# Designing a minibinder against XisI

This site on the bacterial protein XisI poses a mixed chemical problem. An acidic loop lies beside a stretch rich in arginines and aromatic rings, so a binder must accommodate both kinds of charge while covering nonpolar surface. All structures and binding effects described here are inferred by computation, not observed.

Target sequence: MDTRLKYQEIIKKILIENAEYRASIPDCYDSQVLFDDERGRYLVLDIGWDKDSYLHTTPIHIDLIGNKVWIQYDDTEEGVANDLLAAGIPKNDIVLGFRNPRVREYTGFATK

Starting 93-residue minibinder: MKTKEEIAIEKLIKAEKLLKKLHPEYAEEIIDIFKKLLIEYEKSSKPDFSKLKKVASKINPLYAELLDPSSGSYNILEVLQIFINMLEKEEKK

Here is the predicted structure of the unmutated complex.
């Protein structure tokens, strides 16, 4: 299987599962995914009312750039990088895009 | 295999050893702050990194950049591991 196709399958599965978990919580906002396979853009979106607060947030944003999985935003407690590693994406193919580039050499993940 | 607690204890021990060698004047304070952050993390509250950021900036401004809350991630075990990695590189210089 092509590496890009393999990574896309893994990313989409992880994000779909996250959105399904978020949507299962008994409240009034929606949790959905937006995928652009051609451009390699993968998002989870929370949209709607939570009691008296309107939410429009992007808890997870992943870009696939070449064969590198860029975590651009990650508002999860455990971190989505661990899910990617567990699914078989090597550490050297994951970039913590939300981290300052000067810090990335200390993360153990790829810098770019 | 290892529980989250066992991983945290191992990381704290390693960080403390490195800190006592490299920055003994801040070691106890920083380890105490990480312990409190780990307790907040277990309670599912969003941790407050402001205290750690302030003390870490006295050692090295780059360490404070690691702890910017605007980055979106608050995984304490990851933060502690990155801090350990920074200290290990400092030790080797």
């Amino acid at each position: 299987m092509d590496t890009r196709l393999k990574y896309q399958e893994i990313i989409k599965k992880i994000l779909i599962e996250n959105a399904e978990y978020r949507a299962s919580i008994p409240d009034c906002y929606d949790s959905q995914v937006l995928f652009d396979d051609e451009r390699g853009r993968y998002l989870v979106l929370d949209i709607g009312w939570d009691k008296d607060s309107y939410l429009h947030t992007t808890p997870i944003h992943i870009d696939l750039i070449g064969n590198k999985v860029w975590i651009q935003y990650d508002d999860t407690e455990e971190g989505v990088a661990n899910d990617l590693l567990a699914a078989g994406i090597p550490k050297n193919d994951i970039v913590l895009g939300f981290r300052n580039p000067r810090v990335r050499e200390y993360t153990g993940f790829a810098t770019k | 295999m290892k529980t989250k607690e066992e991983i945290a204890i191992e990381k704290l021990i390693k960080a403390e050893k490195l800190l006592k060698k490299l920055h003994p004047e801040y070691a106890e304070e920083i380890i105490d702050i990480f312990k409190k952050l780990l307790i907040e993390y277990e309670k599912s509250s969003k941790p407050d990194f402001s205290k750690l950021k302030k003390v870490a900036s006295k050692i090295n401004p780059l360490y404070a950049e690691l702890l910017d809350p605007s980055s979106g991630s608050y995984n304490i075990l990851e933060v502690l591991q990155i801090f350990i990695n920074m200290l290990e590189k400092e030790e080797k210089k």

Initially, the binder's fourth and fifth helices meet the target between Arg99 and Thr107, while binder Tyr74 and Asn75 lie along the acidic loop. Each step mutates the reference, meaning the best design so far, and is judged against it. Mutated residues always belong to the binder.

## 1. Glu78 to Asp

Glu78 to Asp is predicted to be neutral. This fifth-helix glutamate only grazes target Leu96, Arg99 and Phe109, and the shorter aspartate is equally marginal beside target Glu78 and Asn82. Binder Lys89 loses its salt bridge to target Glu105 without evident cost. The reference stands.

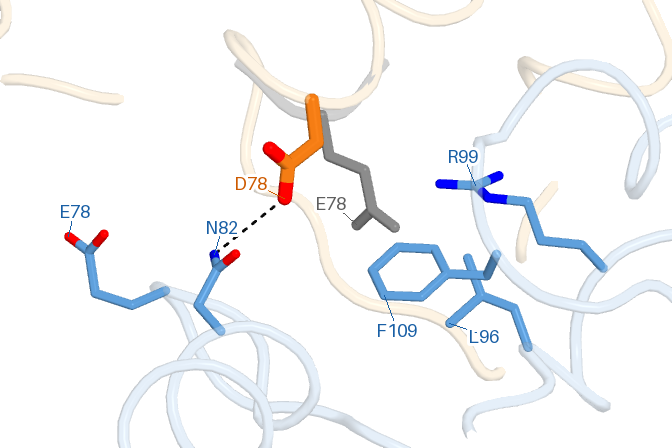
Binder Glu78 (gray) to Asp (orange), with target Glu78, Asn82, Leu96, Arg99 and Phe109 (blue). In every panel, a dashed line is a polar contact in that particular model; the discussion ignores those that don't recur across predictions.

## 2. Lys46 to Glu

Lys46 to Glu leaves the prediction about the same. Reversing this loop charge removes a salt bridge to target Asp75, and binder Tyr74 and Asn75 lose packing against the acidic loop. The bridge seems dispensable, but the mutation is not kept.

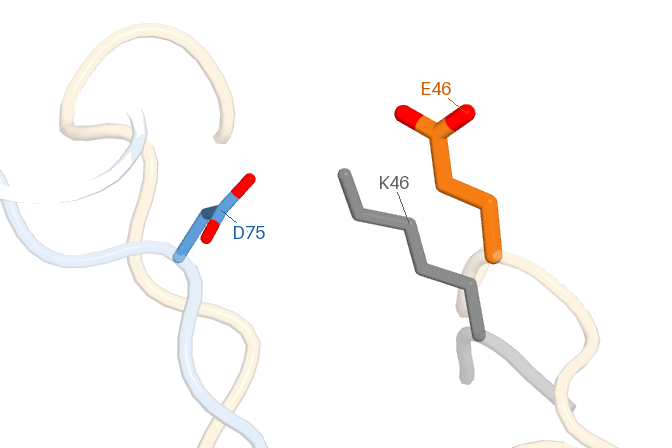
Binder Lys46 to Glu, with target Asp75.

## 3. Ser44 to Gly

The calculation is indifferent to Ser44 to Gly. The loop serine brushes target Glu77, whereas glycine makes no lasting contact. Binder Tyr74 and Asn75 again lose packing with no apparent penalty. Serine stays.

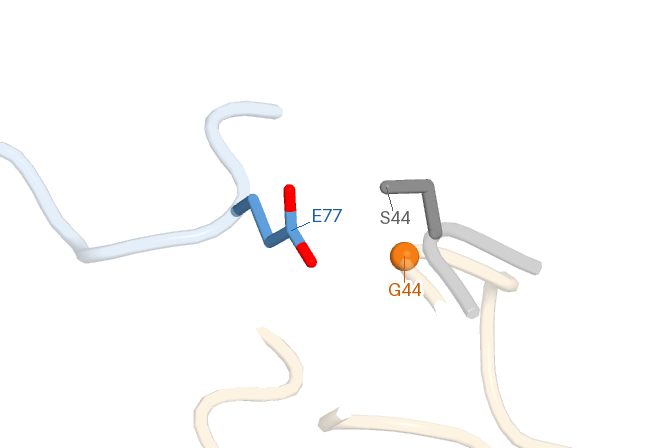
Binder Ser44 to Gly, with target Glu77.

## 4. Met86 to Trp

With Met86 to Trp, the modelled interface deteriorates. Methionine reaches from the fifth helix to target Val103 and Tyr106, while tryptophan keeps only Tyr106. A flexible chain probably fits here better than a rigid ring. New packing between binder Ser71 and target Tyr73 does not compensate, and methionine remains.

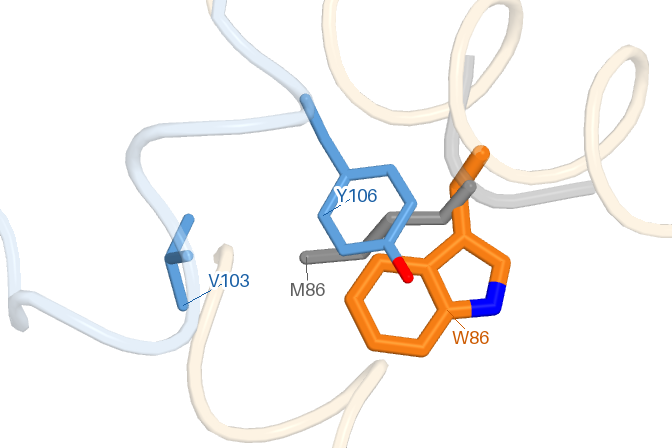
Binder Met86 to Trp, with target Val103 and Tyr106.

## 5. Ser71 to Phe

Ser71 to Phe has little predicted effect. The loop serine skims target Tyr73, Phe98 and Arg99, and phenylalanine settles against Phe98. That gain may be offset as binder Tyr74 releases target Thr76 and binder Lys89 loses its salt bridge. The reference is unchanged.

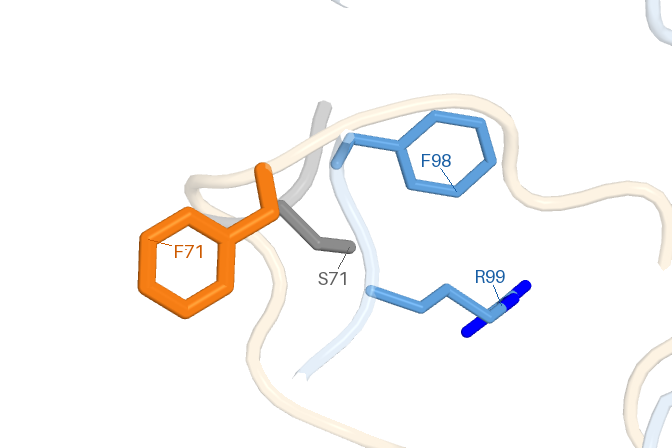
Binder Ser71 to Phe, with target Phe98 and Arg99.

## 6. Val79 to Lys

The Val79 to Lys variant is predicted to bind worse and is dropped. Valine, on the fifth helix, lies just within reach of target Arg99. With lysine, the binder cannot be placed reliably, so repulsion between the positive charges is only a plausible explanation.

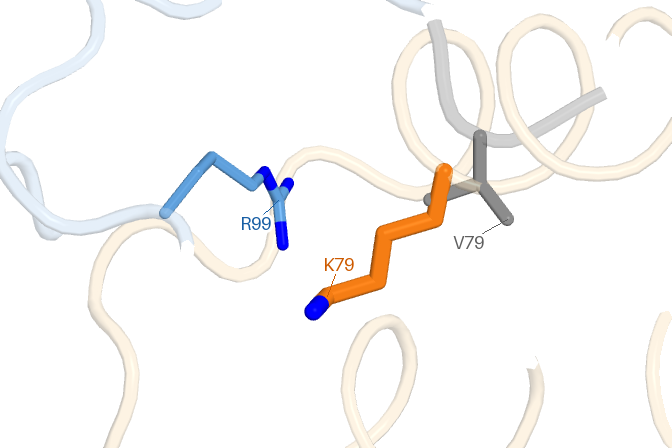
Binder Val79 to Lys, with target Arg99.

## 7. Lys46 to Arg, Gly72 to Asp, Lys89 to Leu

Together, Lys46 to Arg, Gly72 to Asp and Lys89 to Leu are strongly disfavored by the calculation. In the reference, Lys46 pairs with target Asp75, loop residue Gly72 sits lightly against target Asp74 and Asp75, and fifth-helix Lys89 engages target Glu105 and Tyr106. The variant has no dependable bound arrangement. Adding an aspartate beside the acidic loop could be repulsive, but no mutation can be blamed individually, and none is retained.

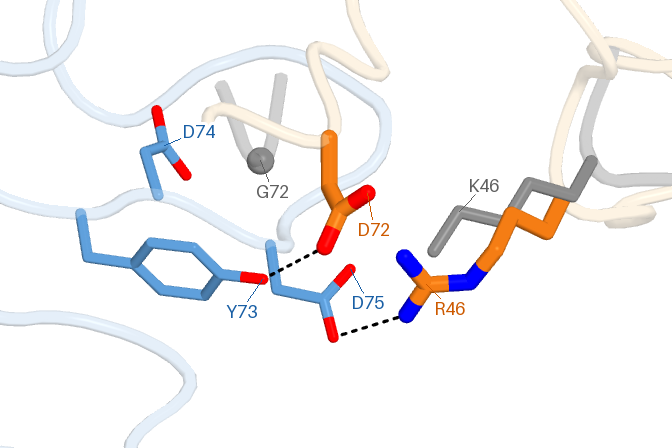
Binder Gly72 to Asp and Lys46 to Arg, with target Tyr73, Asp74 and Asp75.

## 8. Ser70 to Pro

With Ser70 to Pro, the modelled interface improves, and this design becomes the reference. Serine has no persistent partner, whereas proline rests against target Phe98, and neighboring binder Ser71 now meets target Tyr73. Proline offers a nonpolar face to the aromatic ring and restricts the loop backbone, either of which may help. The gain comes despite losing binder Glu65's hydrogen bond to target Asn100 and binder Lys89's salt bridge.

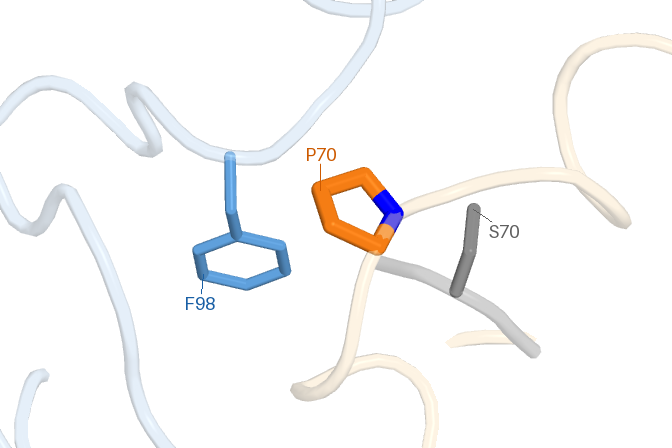
Binder Ser70 to Pro, with target Phe98.

## 9. Tyr74 to His

Tyr74 to His is predicted to be neutral. This loop position gives up packing against target Thr76 and Glu77 for packing and a hydrogen bond with target Asp75. The exchange appears even, and tyrosine stays.

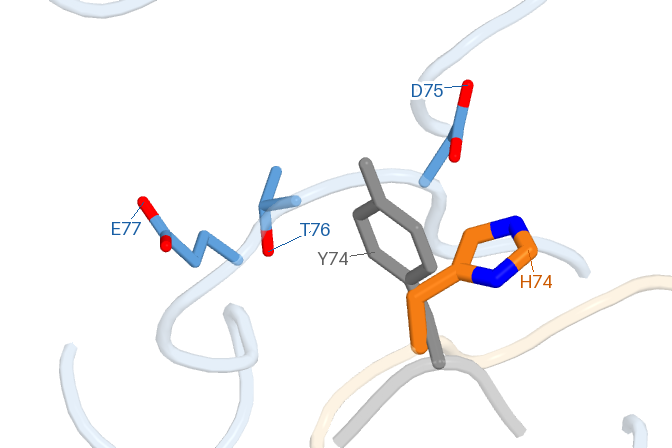
Binder Tyr74 to His, with target Asp75, Thr76 and Glu77.

## 10. Glu5 to Lys

Glu5 to Lys makes no appreciable difference to the prediction and is not adopted. Neither side chain engages the target steadily from the first helix. A backbone hydrogen bond appears between binder Ser71 and target Tyr73, without evident benefit.

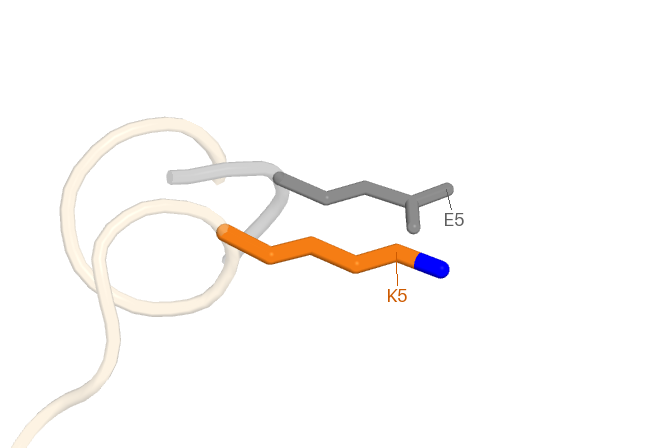
Binder Glu5 to Lys, with no target residue near enough to draw.

## 11. Leu66 to Ile

The predicted effect of Leu66 to Ile is negative, so leucine remains. Both residues contact target Val103 from the fourth helix, and isoleucine adds a backbone hydrogen bond to target Arg99. Binder Ser71 gains packing with target Phe98, while binder Tyr41 loses its hydrogen bond to the backbone of target Glu77. These contacts do not clearly explain the result, though branching near the backbone may suit the helix less well.

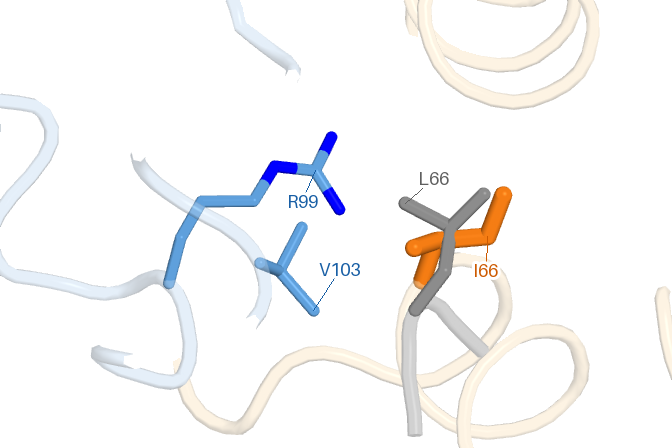
Binder Leu66 to Ile, with target Arg99 and Val103.

## 12. Glu65 to Gly, Glu78 to Arg, Ile82 to Ser

Combining Glu65 to Gly, Glu78 to Arg and Ile82 to Ser is predicted to be highly deleterious. In the current reference, Glu65 and Glu78 form salt bridges with target Arg102 and Arg99 respectively, and Ile82 nestles among target Arg99, Tyr106 and Thr107. No trustworthy placement emerges for the variant. Removing both acids and a hydrophobic side chain probably undermines the helical contact face, although their shares cannot be separated. All are discarded.

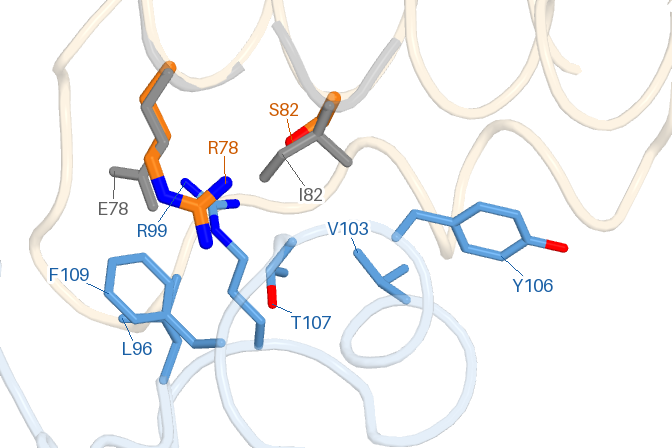
Binder Glu78 to Arg and Ile82 to Ser, overlaid on the earlier design's pose, with target Leu96, Arg99, Val103, Tyr106, Thr107 and Phe109.

## 13. Tyr74 to Phe

Tyr74 to Phe is neither favored nor disfavored by the calculation. The ring still lies against target Glu77 but loses Thr76, suggesting that the hydroxyl contributes little. The reference keeps tyrosine.

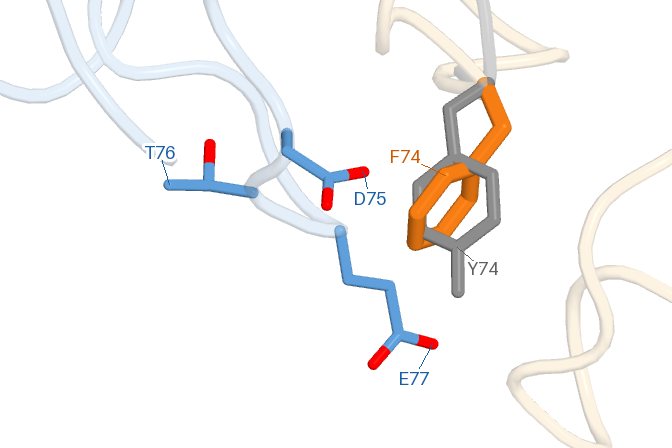
Binder Tyr74 to Phe, with target Asp75, Thr76 and Glu77.

## 14. Pro69 to Gln, Ser71 to Gly, Tyr74 to Trp

The variant carrying Pro69 to Gln, Ser71 to Gly and Tyr74 to Trp is predicted to bind better and becomes the reference. Where Pro69 only skirts target Phe98 and Arg99, glutamine hydrogen bonds to Arg99. Gly71 replaces serine's packing against target Tyr73 with a backbone-to-backbone hydrogen bond to target Asp74. Trp74 preserves packing with target Thr76 and Glu77, hydrogen bonds to Asp75 and pairs its backbone with that of Thr76.

Binder Asn75 also pairs backbones with target Glu77, and binder Tyr41 shifts its hydrogen bond from that residue to target Glu78. Such main-chain pairing plausibly suits an acidic loop because it needs no matching charges. No single mutation can be credited.

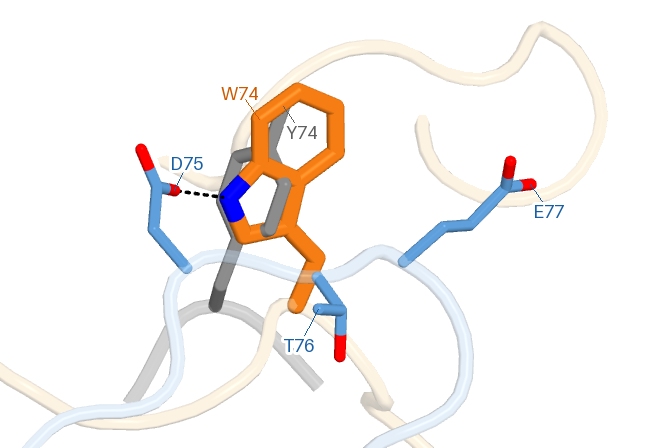
Binder Tyr74 to Trp, with target Asp75, Thr76 and Glu77.

## 15. Glu78 to Tyr

Glu78 to Tyr is disfavored by the calculation. Tyrosine gains packing and a hydrogen bond with target Asn82 but forfeits the salt bridge to target Arg99. The charge pair seems worth more in this reference, and glutamate is retained.

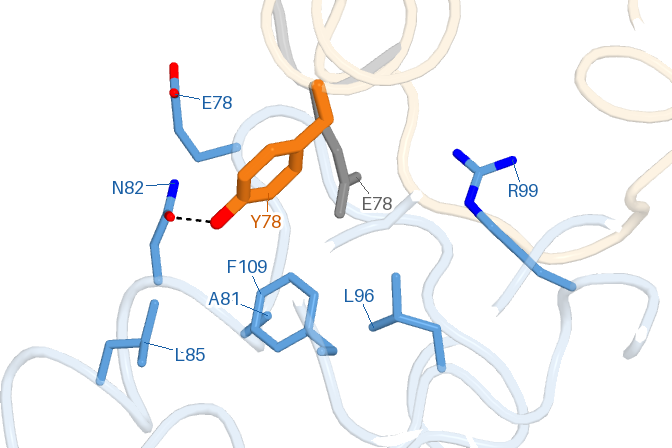
Binder Glu78 to Tyr, with surrounding target residues including Asn82, Leu96, Arg99 and Phe109.

## 16. Glu65 to Asp

Glu65 to Asp is predicted to be beneficial and is carried forward. This fourth-helix position keeps its salt bridge to target Arg102 and adds packing against target Asn100. The shorter acid may hold the same charge in a snugger fit.

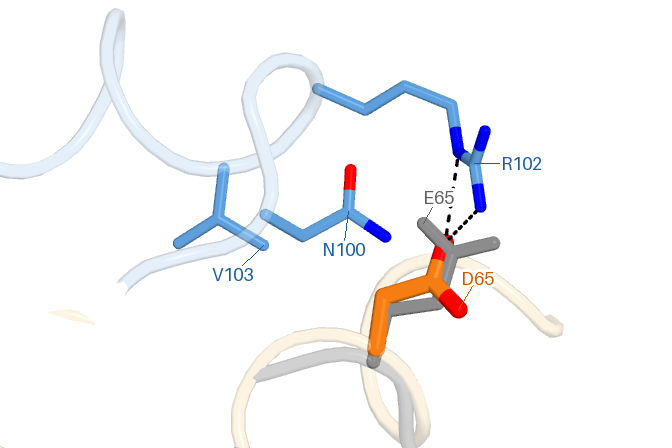
Binder Glu65 to Asp, with target Asn100, Arg102 and Val103.

## The resulting design

The best design comes from step 16 and carries Glu65 to Asp, Pro69 to Gln, Ser70 to Pro, Ser71 to Gly and Tyr74 to Trp. It is predicted to bind far better than the start, with a confidently modelled interface.

Final sequence: MKTKEEIAIEKLIKAEKLLKKLHPEYAEEIIDIFKKLLIEYEKSSKPDFSKLKKVASKINPLYADLLDQPGGSWNILEVLQIFINMLEKEEKK

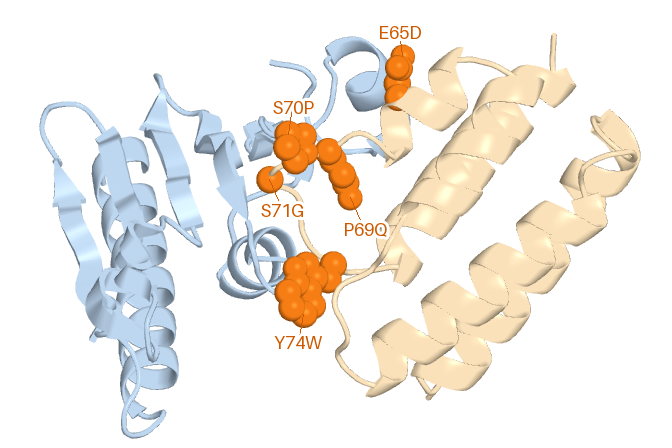
The whole final complex, with the target pale blue, the binder pale orange and side chains that differ from the start as orange spheres.

## What XisI wants from a binder

The predictions favor a binder loop that pairs backbones with target Asp74, Thr76 and Glu77, here through binder Gly71, Ser73, Trp74 and Asn75. Binder position 74 tolerates several aromatic rings, and tryptophan's benefit is known only alongside Gln69 and Gly71. Proline at binder position 70 is favored on its own, although neither it nor Gln69 is among the final model's main contacts.

On the binder's helices, the models favor nonpolar Leu62, Leu66, Ile82 and Met86 around target Val103 and Tyr106. Acids flank this patch, with binder Asp65 facing target Arg102 and binder Glu78 facing target Arg99. The salt bridges from binder Lys46 and Lys89 appear expendable.

The calculations argue against tryptophan at binder position 86, isoleucine at 66, lysine at 79 and tyrosine at 78. They most strongly disfavor the combination that includes an acid beside the target's acidic loop, and the one that strips both acids and Ile82 from the binder's helical face.